Side-chain swaps in a minibinder against peroxynitrite isomerase

The target is peroxynitrite isomerase from Actinomycetota.

Target sequence: MPVSLHEACQPLALLLGEWHGSGRGQYPGLTEFEYREQVTFSHVGKPFLTYSQKTQNVFDSQPLHSEQGFLRIIDDKKLEMVVAQPTGIVEVHDGFYASNPESCLINLHATQVSGTATAKPVEQVQRLLRIADNVLTYNVSMAAGGEPIQQHLEASLERVPSS

Starting binder sequence: GVTVEEVLDAYFGKSEAIYKLAKANLAPVLEEILESGDQQIMTEMFNELYHLRKKLDGLSEEERDKEVESSKKALERLARRLQ

Predicted structure:
Amino acid sequence: MPVSLHEACQPLALLLGEWHGSGRGQYPGLTEFEYREQVTFSHVGKPFLTYSQKTQNVFDSQPLHSEQGFLRIIDDKKLEMVVAQPTGIVEVHDGFYASNPESCLINLHATQVSGTATAKPVEQVQRLLRIADNVLTYNVSMAAGGEPIQQHLEASLERVPSS
Amino acid sequence: GVTVEEVLDAYFGKSEAIYKLAKANLAPVLEEILESGDQQIMTEMFNELYHLRKKLDGLSEEERDKEVESSKKALERLARRLQ
């Protein structure tokens, strides 16, 4: 049941669809790791996009991490995003986008990072997403465990052809 | 990719005065960093632009000039890391 993309979302239409690729992570106290990733952006004809993400171990394809959220288009290049994670973390982001018919760039800063009582605390998160040449790349920077904000995750994903 | 003008419009386009100030001071260094494609340097650039945009809210013209000059110097330091 197709519904038209909301006018507010039109500048971000490049995000829509399914993206497959791989990423890697690092952080003080962790062994560097790699993962396979799927990201989906979709819509229901309202001024927001839905976001989902999941990753797997590159060797045995066992699930590793997932998250879900909503990217809200607010006004004249302004964005908000909420993200929920199975680790018990919720992120609330403020940010901006720039786009043209072939490229998109989204920069998000968490204004609030909250967690359940048993979640490991995360103090800061920044997310940079870029689309060019049908490749989505992202960087996630994080401050946690007394460490200053620094790069935690990066990935490169290709668009899955739609049919 | 995204052009320097599109980035400036995204962060500073709500005010013609602020847009012109940011363009005059920041456009060359922003273009250098954007053209590099260096993910880490670009991430730091966008972090600087985000905070600059927030600082400029509610400032006088004189205060805005000072904040933009400070950000220009910070961005120029980032750009030197490309070399």
């Amino acid at each position: 049941m197709p519904v038209s993309l909301h006018e507010a979302c039109q500048p971000l239409a490049l995000l829509l669809g399914e993206w497959h690729g791989s990423g890697r992570g690092q952080y003080p106290g962790l062994t560097e790791f790699e993962y396979r990733e799927q990201v989906t952006f979709s819509h229901v004809g309202k001024p927001f996009l839905t976001y989902s993400q999941k990753t797997q171990n590159v060797f045995d394809s066992q699930p590793l991490h997932s998250e879900q959220g909503f990217l809200r288009i607010i006004d004249d290049k302004k964005l908000e995003m909420v993200v929920a994670q199975p680790t018990g973390i919720v992120e609330v982001h403020d940010g901006f986008y720039a786009s043209n018919p072939e490229s998109c760039l989204i920069n998000l800063h968490a204004t609030q990072v909250s967690g359940t009582a048993t979640a490991k605390p995360v103090e800061q998160v920044q997310r940079l997403l870029r689309i060019a040449d049908n490749v989505l790349t992202y960087n996630v920077s994080m401050a946690a465990g007394g460490e200053p904000i620094q790069q935690h995750l990066e990935a490169s994903l290709e668009r899955v052809p739609s049919s | 990719g995204v052009t320097v003008e599109e980035v400036l419009d995204a962060y500073f386009g709500k005010s013609e005065a602020i847009y012109k100030l940011a363009k005059a001071n920041l456009a060359p260094v922003l273009e250098e960093i954007l053209e590099s494609g260096d993910q880490q340097i670009m991430t730091e650039m966008f972090n600087e632009l985000y905070h600059l945009r927030k600082k400029l809210d509610g400032l006088s013209e004189e205060e805005r000039d000072k904040e933009v000059e400070s950000s220009k110097k910070a961005l120029e330091r980032l750009a030197r890391r490309l070399q």

All structures and binding changes described here are computational predictions, not experimental observations.

What does p.Tyr11Phe/p.Lys14Tyr do in the binder's first helix and the following loop?

Result: The predicted effect is neutral, and the starting design stays. Phe11 still rests against the target's Phe96 but lacks the hydroxyl for tyrosine's hydrogen bond to Asn107. Tyr14 gives up lysine's salt bridges to the target's Asp75 and Asp76 and finds no lasting partner. These polar links seem dispensable, although the swaps could mask each other.

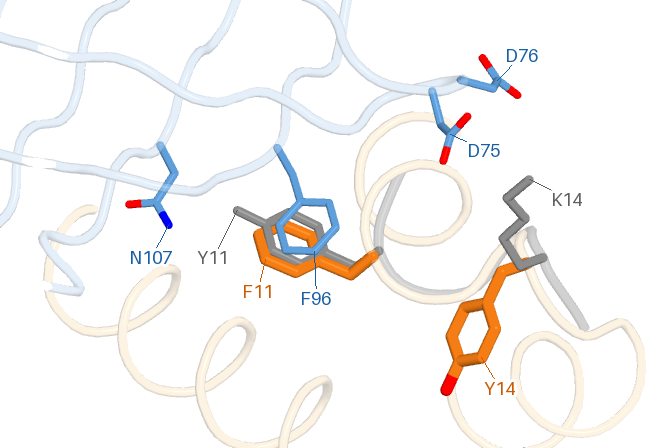
The p.Tyr11Phe/p.Lys14Tyr swaps near target Asp75, Asp76, Phe96 and Asn107, with old side chains gray, new ones orange and target residues blue. These views use one predicted model apiece and draw its polar contacts as dashes; some don't hold up in repeat predictions, and the text doesn't count them.

How does p.Glu6Gln/p.Tyr11Phe, both in the first helix, fare?

Result: The modelled interface deteriorates, so the mutant is dropped. Uncharged Gln6 hydrogen-bonds to the backbone of the target's Ser99, whereas glutamate bonded to Asn100, and Phe11 again loses the bond to Asn107. Binder Gln39 gains a hydrogen bond to target Arg130, but binder Val2 leaves Ser103 and Cys104, and binder Arg53 leaves Phe96. Since the previous mutant tolerated Phe11, Gln6 is the likelier cause, though it is not tested alone.

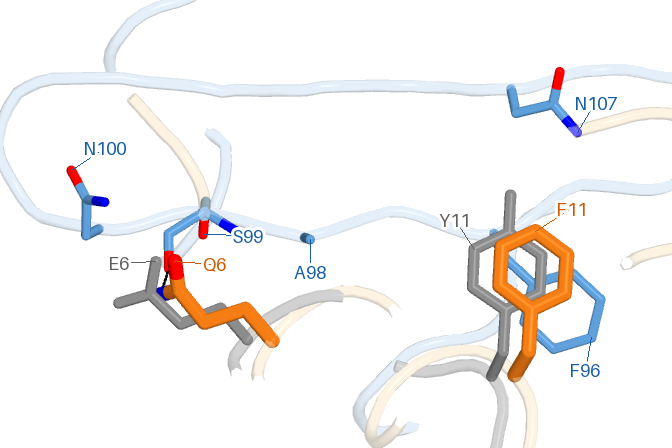
The p.Glu6Gln/p.Tyr11Phe swaps with target Phe96, Ser99, Asn100 and Asn107.

What follows from p.Thr43Val in the third helix?

Result: This swap is expected to enhance affinity, and the mutant becomes the best design so far. Valine has threonine's branched shape, with a methyl replacing the hydroxyl. The backbone hydrogen bond to the target's Gln126 survives, while the side chain's packing moves from Gln126 to Leu128 and Asn139. A fully nonpolar group probably sits more comfortably against the leucine.

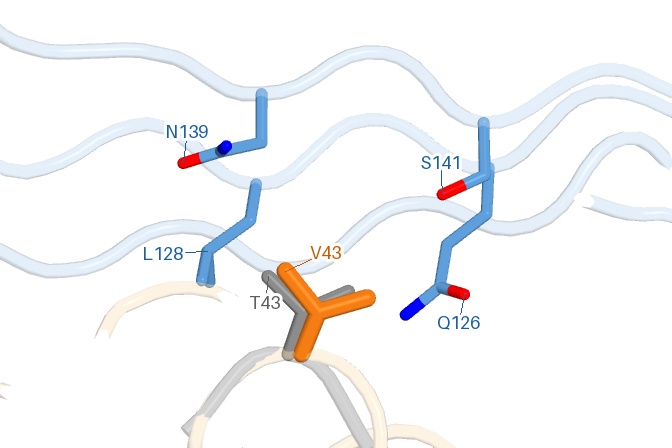
The p.Thr43Val swap among target Gln126, Leu128, Asn139 and Ser141.

Does p.Arg64Gln, in the fourth helix, change anything?

Result: Predicted affinity stays about level, and the swap is not kept. Neither side chain makes sustained contact with the target, which may explain why removing the charge matters little. Binder Val2 loses touch with target Cys104 at no evident cost.

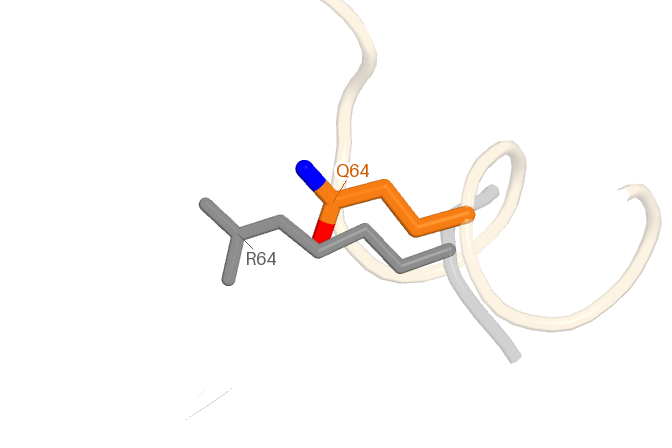
The p.Arg64Gln swap, with no target residue near enough to draw.

What happens with p.Ala10Leu/p.Tyr11Phe, at adjacent positions in the first helix?

Result: The predicted effect is strongly negative, and the mutant is discarded. No reliable binding arrangement emerges, so its contacts cannot be read. In the best design so far, Ala10 lies against the target's Lys77 and Ala98, where a methyl group may be all that fits. Crowding by leucine is plausible, but the accompanying loss of the Tyr11 hydroxyl could contribute.

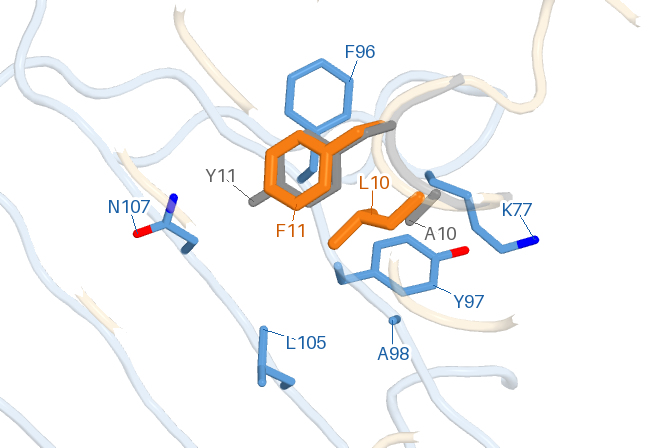
The p.Ala10Leu/p.Tyr11Phe mutant laid onto the earlier design's pose, with target Lys77, Phe96, Ala98 and Asn107.

What comes of p.Ala10Ile/p.Tyr50His, in the first and third helices?

Result: The pair is expected to reduce affinity and is not kept. The binder shifts, and Ile10 meets the target's Phe96 instead of Lys77 and Ala98. Tyr50 had hydrogen-bonded to target Asp94 and lain against Asp94, Phe96 and His109; the shorter histidine retains only His109. New contacts form, including a salt bridge from binder Glu6 to target Lys77, but the binder's first two residues pull away from Asn100, Ser103 and Cys104. Either added bulk at 10 or lost reach at 50 could be responsible.

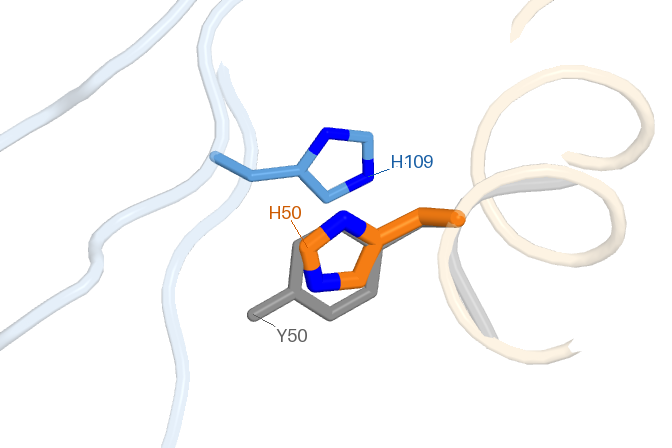
The p.Tyr50His swap beside target His109, with the old binder laid onto the new pose.

What about p.Lys14Tyr/p.Val43Thr, which alters the loop and restores the original threonine?

Result: The modelled interface is about as good as before, and Val43 stays. Lys14 now only grazes the target's Asp75 and Asp76, and tyrosine makes no stable contact. Thr43 keeps the backbone bond to target Gln126 but loses the packing against Leu128 and Asn139. Given valine's earlier advantage, Tyr14 may be offsetting a loss, though the contacts do not show how.

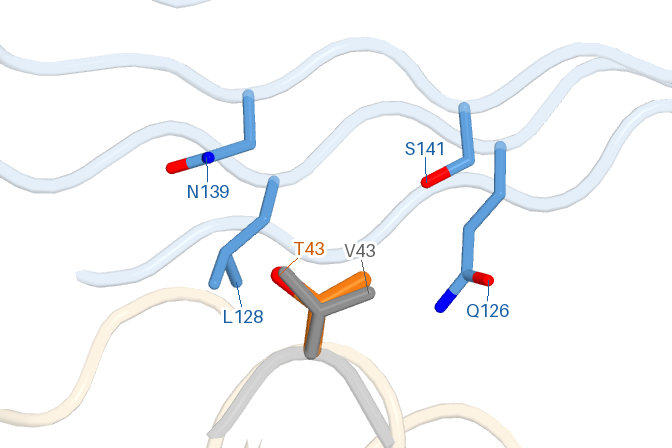
The p.Val43Thr swap with target Gln126, Leu128, Asn139 and Ser141.

How does p.Lys14Tyr/p.Gln39Ser, in the loop and the third helix, compare?

Result: The modelled interface improves, and both swaps join Val43 in the best design so far. Tyr14 again has no regular partner in place of lysine's glancing contacts. Gln39 brushed the target's Arg130, Thr137, Asn139 and Glu154, and the smaller serine brushes all but Thr137. These contacts do not explain the gain, and neither swap can be credited alone.

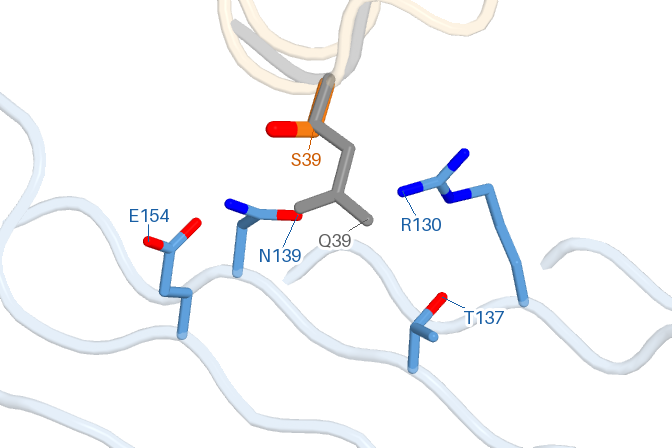
The p.Gln39Ser swap near target Arg130, Thr137, Asn139 and Glu154.

What is the effect of p.Tyr11Trp/p.Glu16Pro, in the first and second helices?

Result: The predicted effect is positive, and both swaps are carried forward. Trp11 stays on the target's Phe96 and packs against Asn107, to which tyrosine had hydrogen-bonded. Neither residue at 16 engages the target. Elsewhere, binder Asp9 no longer sits near the like-charged target Asp76, and binder Tyr50 leaves Phe96. The broader ring may cover the strand surface better, but reduced repulsion or a stiffer backbone from proline could also help.

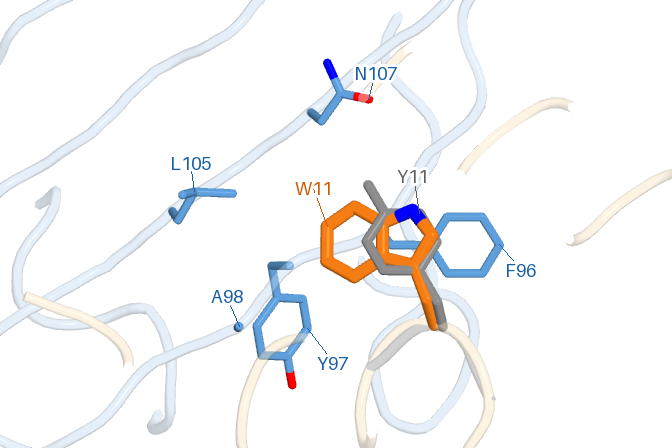
The p.Tyr11Trp swap with target Phe96, Tyr97, Ala98, Leu105 and Asn107.

Where does p.Glu6Arg/p.Gln40Phe, in the first and third helices, lead?

Result: A large reduction in affinity is predicted, and the mutant is set aside. Arg6 reverses the charge and still lies against the target's Asn100, but its hydrogen bond moves from there to the Ser99 backbone, as with Gln6. Phe40 presses against target Gln151, which glutamine only skimmed. Binder Asp9 gains a salt bridge to target Lys77, while binder Gly1 loses its bond to Ser103 and binder Ala10 leaves Ala98. This suggests an unsettled N-terminal region, although Phe40 may share the blame.

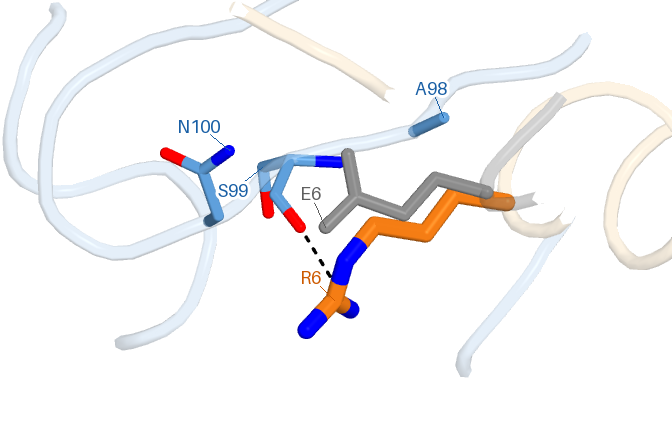
The p.Glu6Arg swap beside target Ala98, Ser99 and Asn100.

What does p.Phe46Trp do in the third helix?

Result: The modelled interface deteriorates, so Phe46 stays. Phenylalanine nestles among the target's Leu105, Asn107 and Leu128, whereas tryptophan keeps only Leu128. The binder moves: its Gly1 abandons target Asn100 and Ser103, its Val2 leaves Ala98, and its Gly1 and Glu6 engage Arg130. The larger ring probably cannot fit the space that phenylalanine fills.

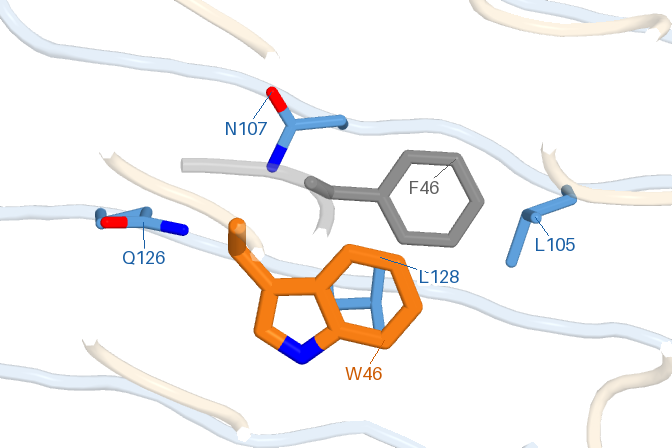
The p.Phe46Trp swap among target Leu105, Asn107, Gln126 and Leu128.

How does the binder respond to p.Val2Ala in its N-terminal loop?

Result: This swap is expected to reduce affinity and is not adopted. Valine spans the target's Ala98, Ser103, Cys104 and Leu105, while alanine reaches only Leu105. The binder repositions, losing the hydrogen bonds from its Gly1 to Asn100 and Ser103 and from its Glu6 to Asn100. New salt bridges to target Arg130 and Lys77 do not compensate. Valine's branched side chain appears to anchor the loop where those hydrogen bonds can form.

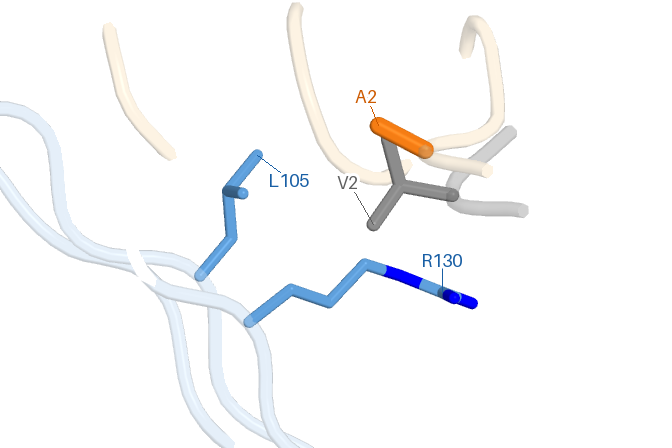
The p.Val2Ala swap near target Leu105 and Arg130, with the old binder laid onto the new pose.

What happens when p.Glu6Tyr/p.Ala10Phe puts aromatic rings on the first helix?

Result: The modelled interface deteriorates severely, and neither swap is kept. The mutant cannot be placed on the target with confidence. It replaces both the glutamate bonded to target Asn100 and the methyl tucked against Lys77 and Ala98. Rings on successive turns may prevent the helix from lying close, in keeping with the other enlargements at 10, though their separate effects are unknown.

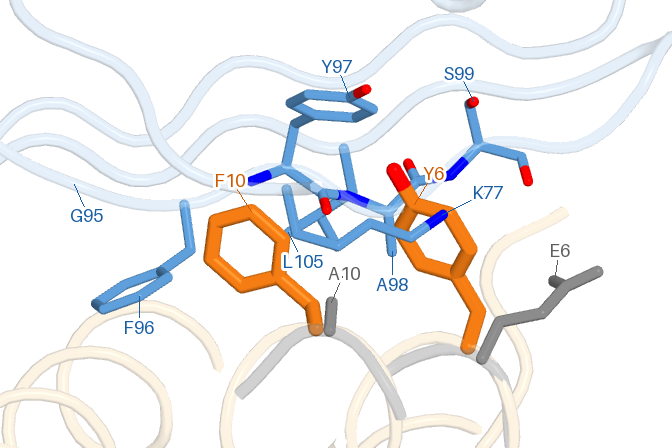
The p.Glu6Tyr/p.Ala10Phe mutant laid onto the earlier design's pose, with target Lys77, Phe96, Ala98 and Ser99.

How does p.Phe46Tyr/p.Arg53Pro, both in the third helix, turn out?

Result: The predicted effect is sharply negative, and the mutant is dropped. Like Trp46, Tyr46 keeps the target's Leu128 but loses Leu105 and Asn107, and the binder slides so that its Gly1 bonds to Arg130 instead of Asn100 and Ser103. Pro53 still touches target Phe96 and removes a positive charge near Lys78, but proline lacks the backbone hydrogen that a helix needs. A poorly accommodated hydroxyl and a distorted helix are both plausible causes.

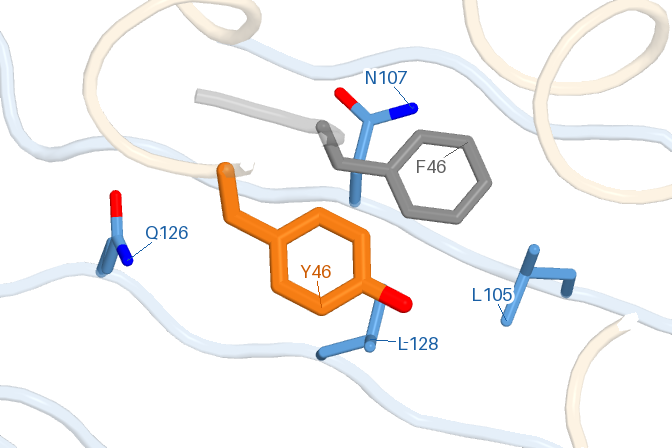
The p.Phe46Tyr swap with target Leu105, Asn107, Gln126 and Leu128.

What does p.Gly1Tyr/p.Met42Tyr do at the N-terminus and in the third helix?

Result: The pair is expected to reduce affinity greatly and is not kept. Tyr1 retains glycine's backbone bond to the target's Asn100, while binder Val2 takes over the bond to Ser103. Tyr42 keeps methionine's packing on target Arg130 and adds Leu105. Binder Trp11 also reaches target Tyr97, and binder Gly37 bonds to Arg130. The contacts do not account for the decline, and they show that touching more of the target need not help.

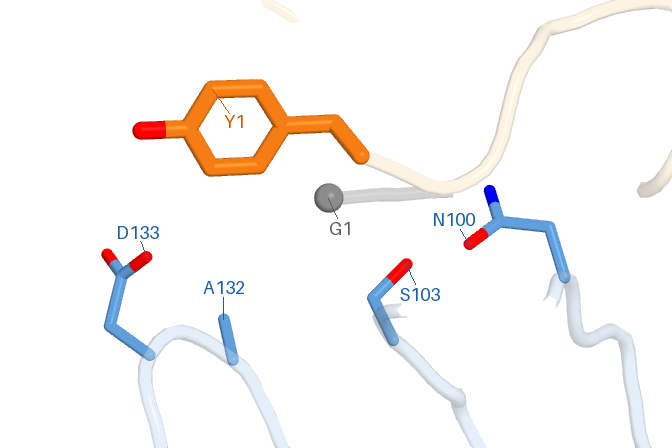
The p.Gly1Tyr swap near target Asn100, Ser103, Ala132 and Asp133.

The best design overall carries p.Tyr11Trp/p.Lys14Tyr/p.Glu16Pro/p.Gln39Ser/p.Thr43Val. Its interface is modelled with confidence, and it is predicted to bind far better than the starting design.

Final binder sequence: GVTVEEVLDAWFGYSPAIYKLAKANLAPVLEEILESGDSQIMVEMFNELYHLRKKLDGLSEEERDKEVESSKKALERLARRLQ

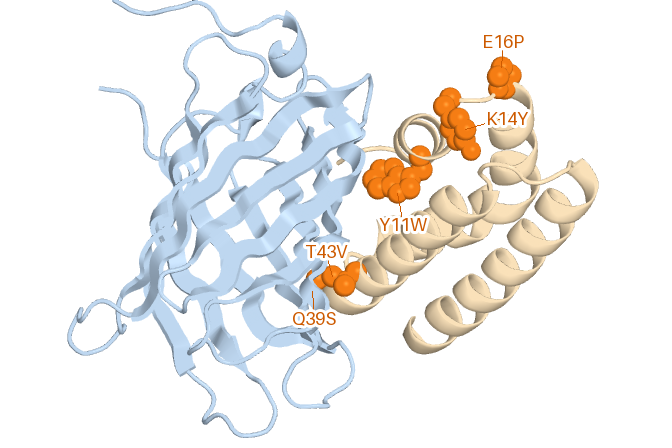
The final complex, with the target pale blue, the binder pale orange and side chains that differ from the start shown as orange spheres.

The predictions favor a binder that lays closely fitted, mostly nonpolar side chains on the target's strands. The clearest preferences come from single swaps: valine at binder position 2 against target Ala98 and Ser103 to Leu105, valine at 43 against Leu128 and Asn139, and phenylalanine at 46 among Leu105, Asn107 and Leu128. Paired swaps suggest keeping alanine at 10 against Lys77 and Ala98, and a broad aromatic ring at 11 over Phe96 and Asn107.

Around this core, the favored design has Gly1 bonding through its backbone to target Asn100 and Ser103, Glu6 bonding to Asn100, and Met42 resting on Arg130. Its Tyr50 reaches target Asp94 and His109, Arg53 lies on Phe96, and Lys54 forms a salt bridge with Asp94. Binder Tyr14, Pro16 and Ser39 accompany predicted gains without clear interface roles.

The predictions argue against shrinking Val2 or enlarging Phe46. With less certainty, they also disfavor bulk at 10, replacing Glu6, shortening Tyr50, proline at 53, and tyrosines at 1 and 42 together. New salt bridges appear to be a poor trade for the packing and hydrogen bonds that hold the binder's N-terminus in place.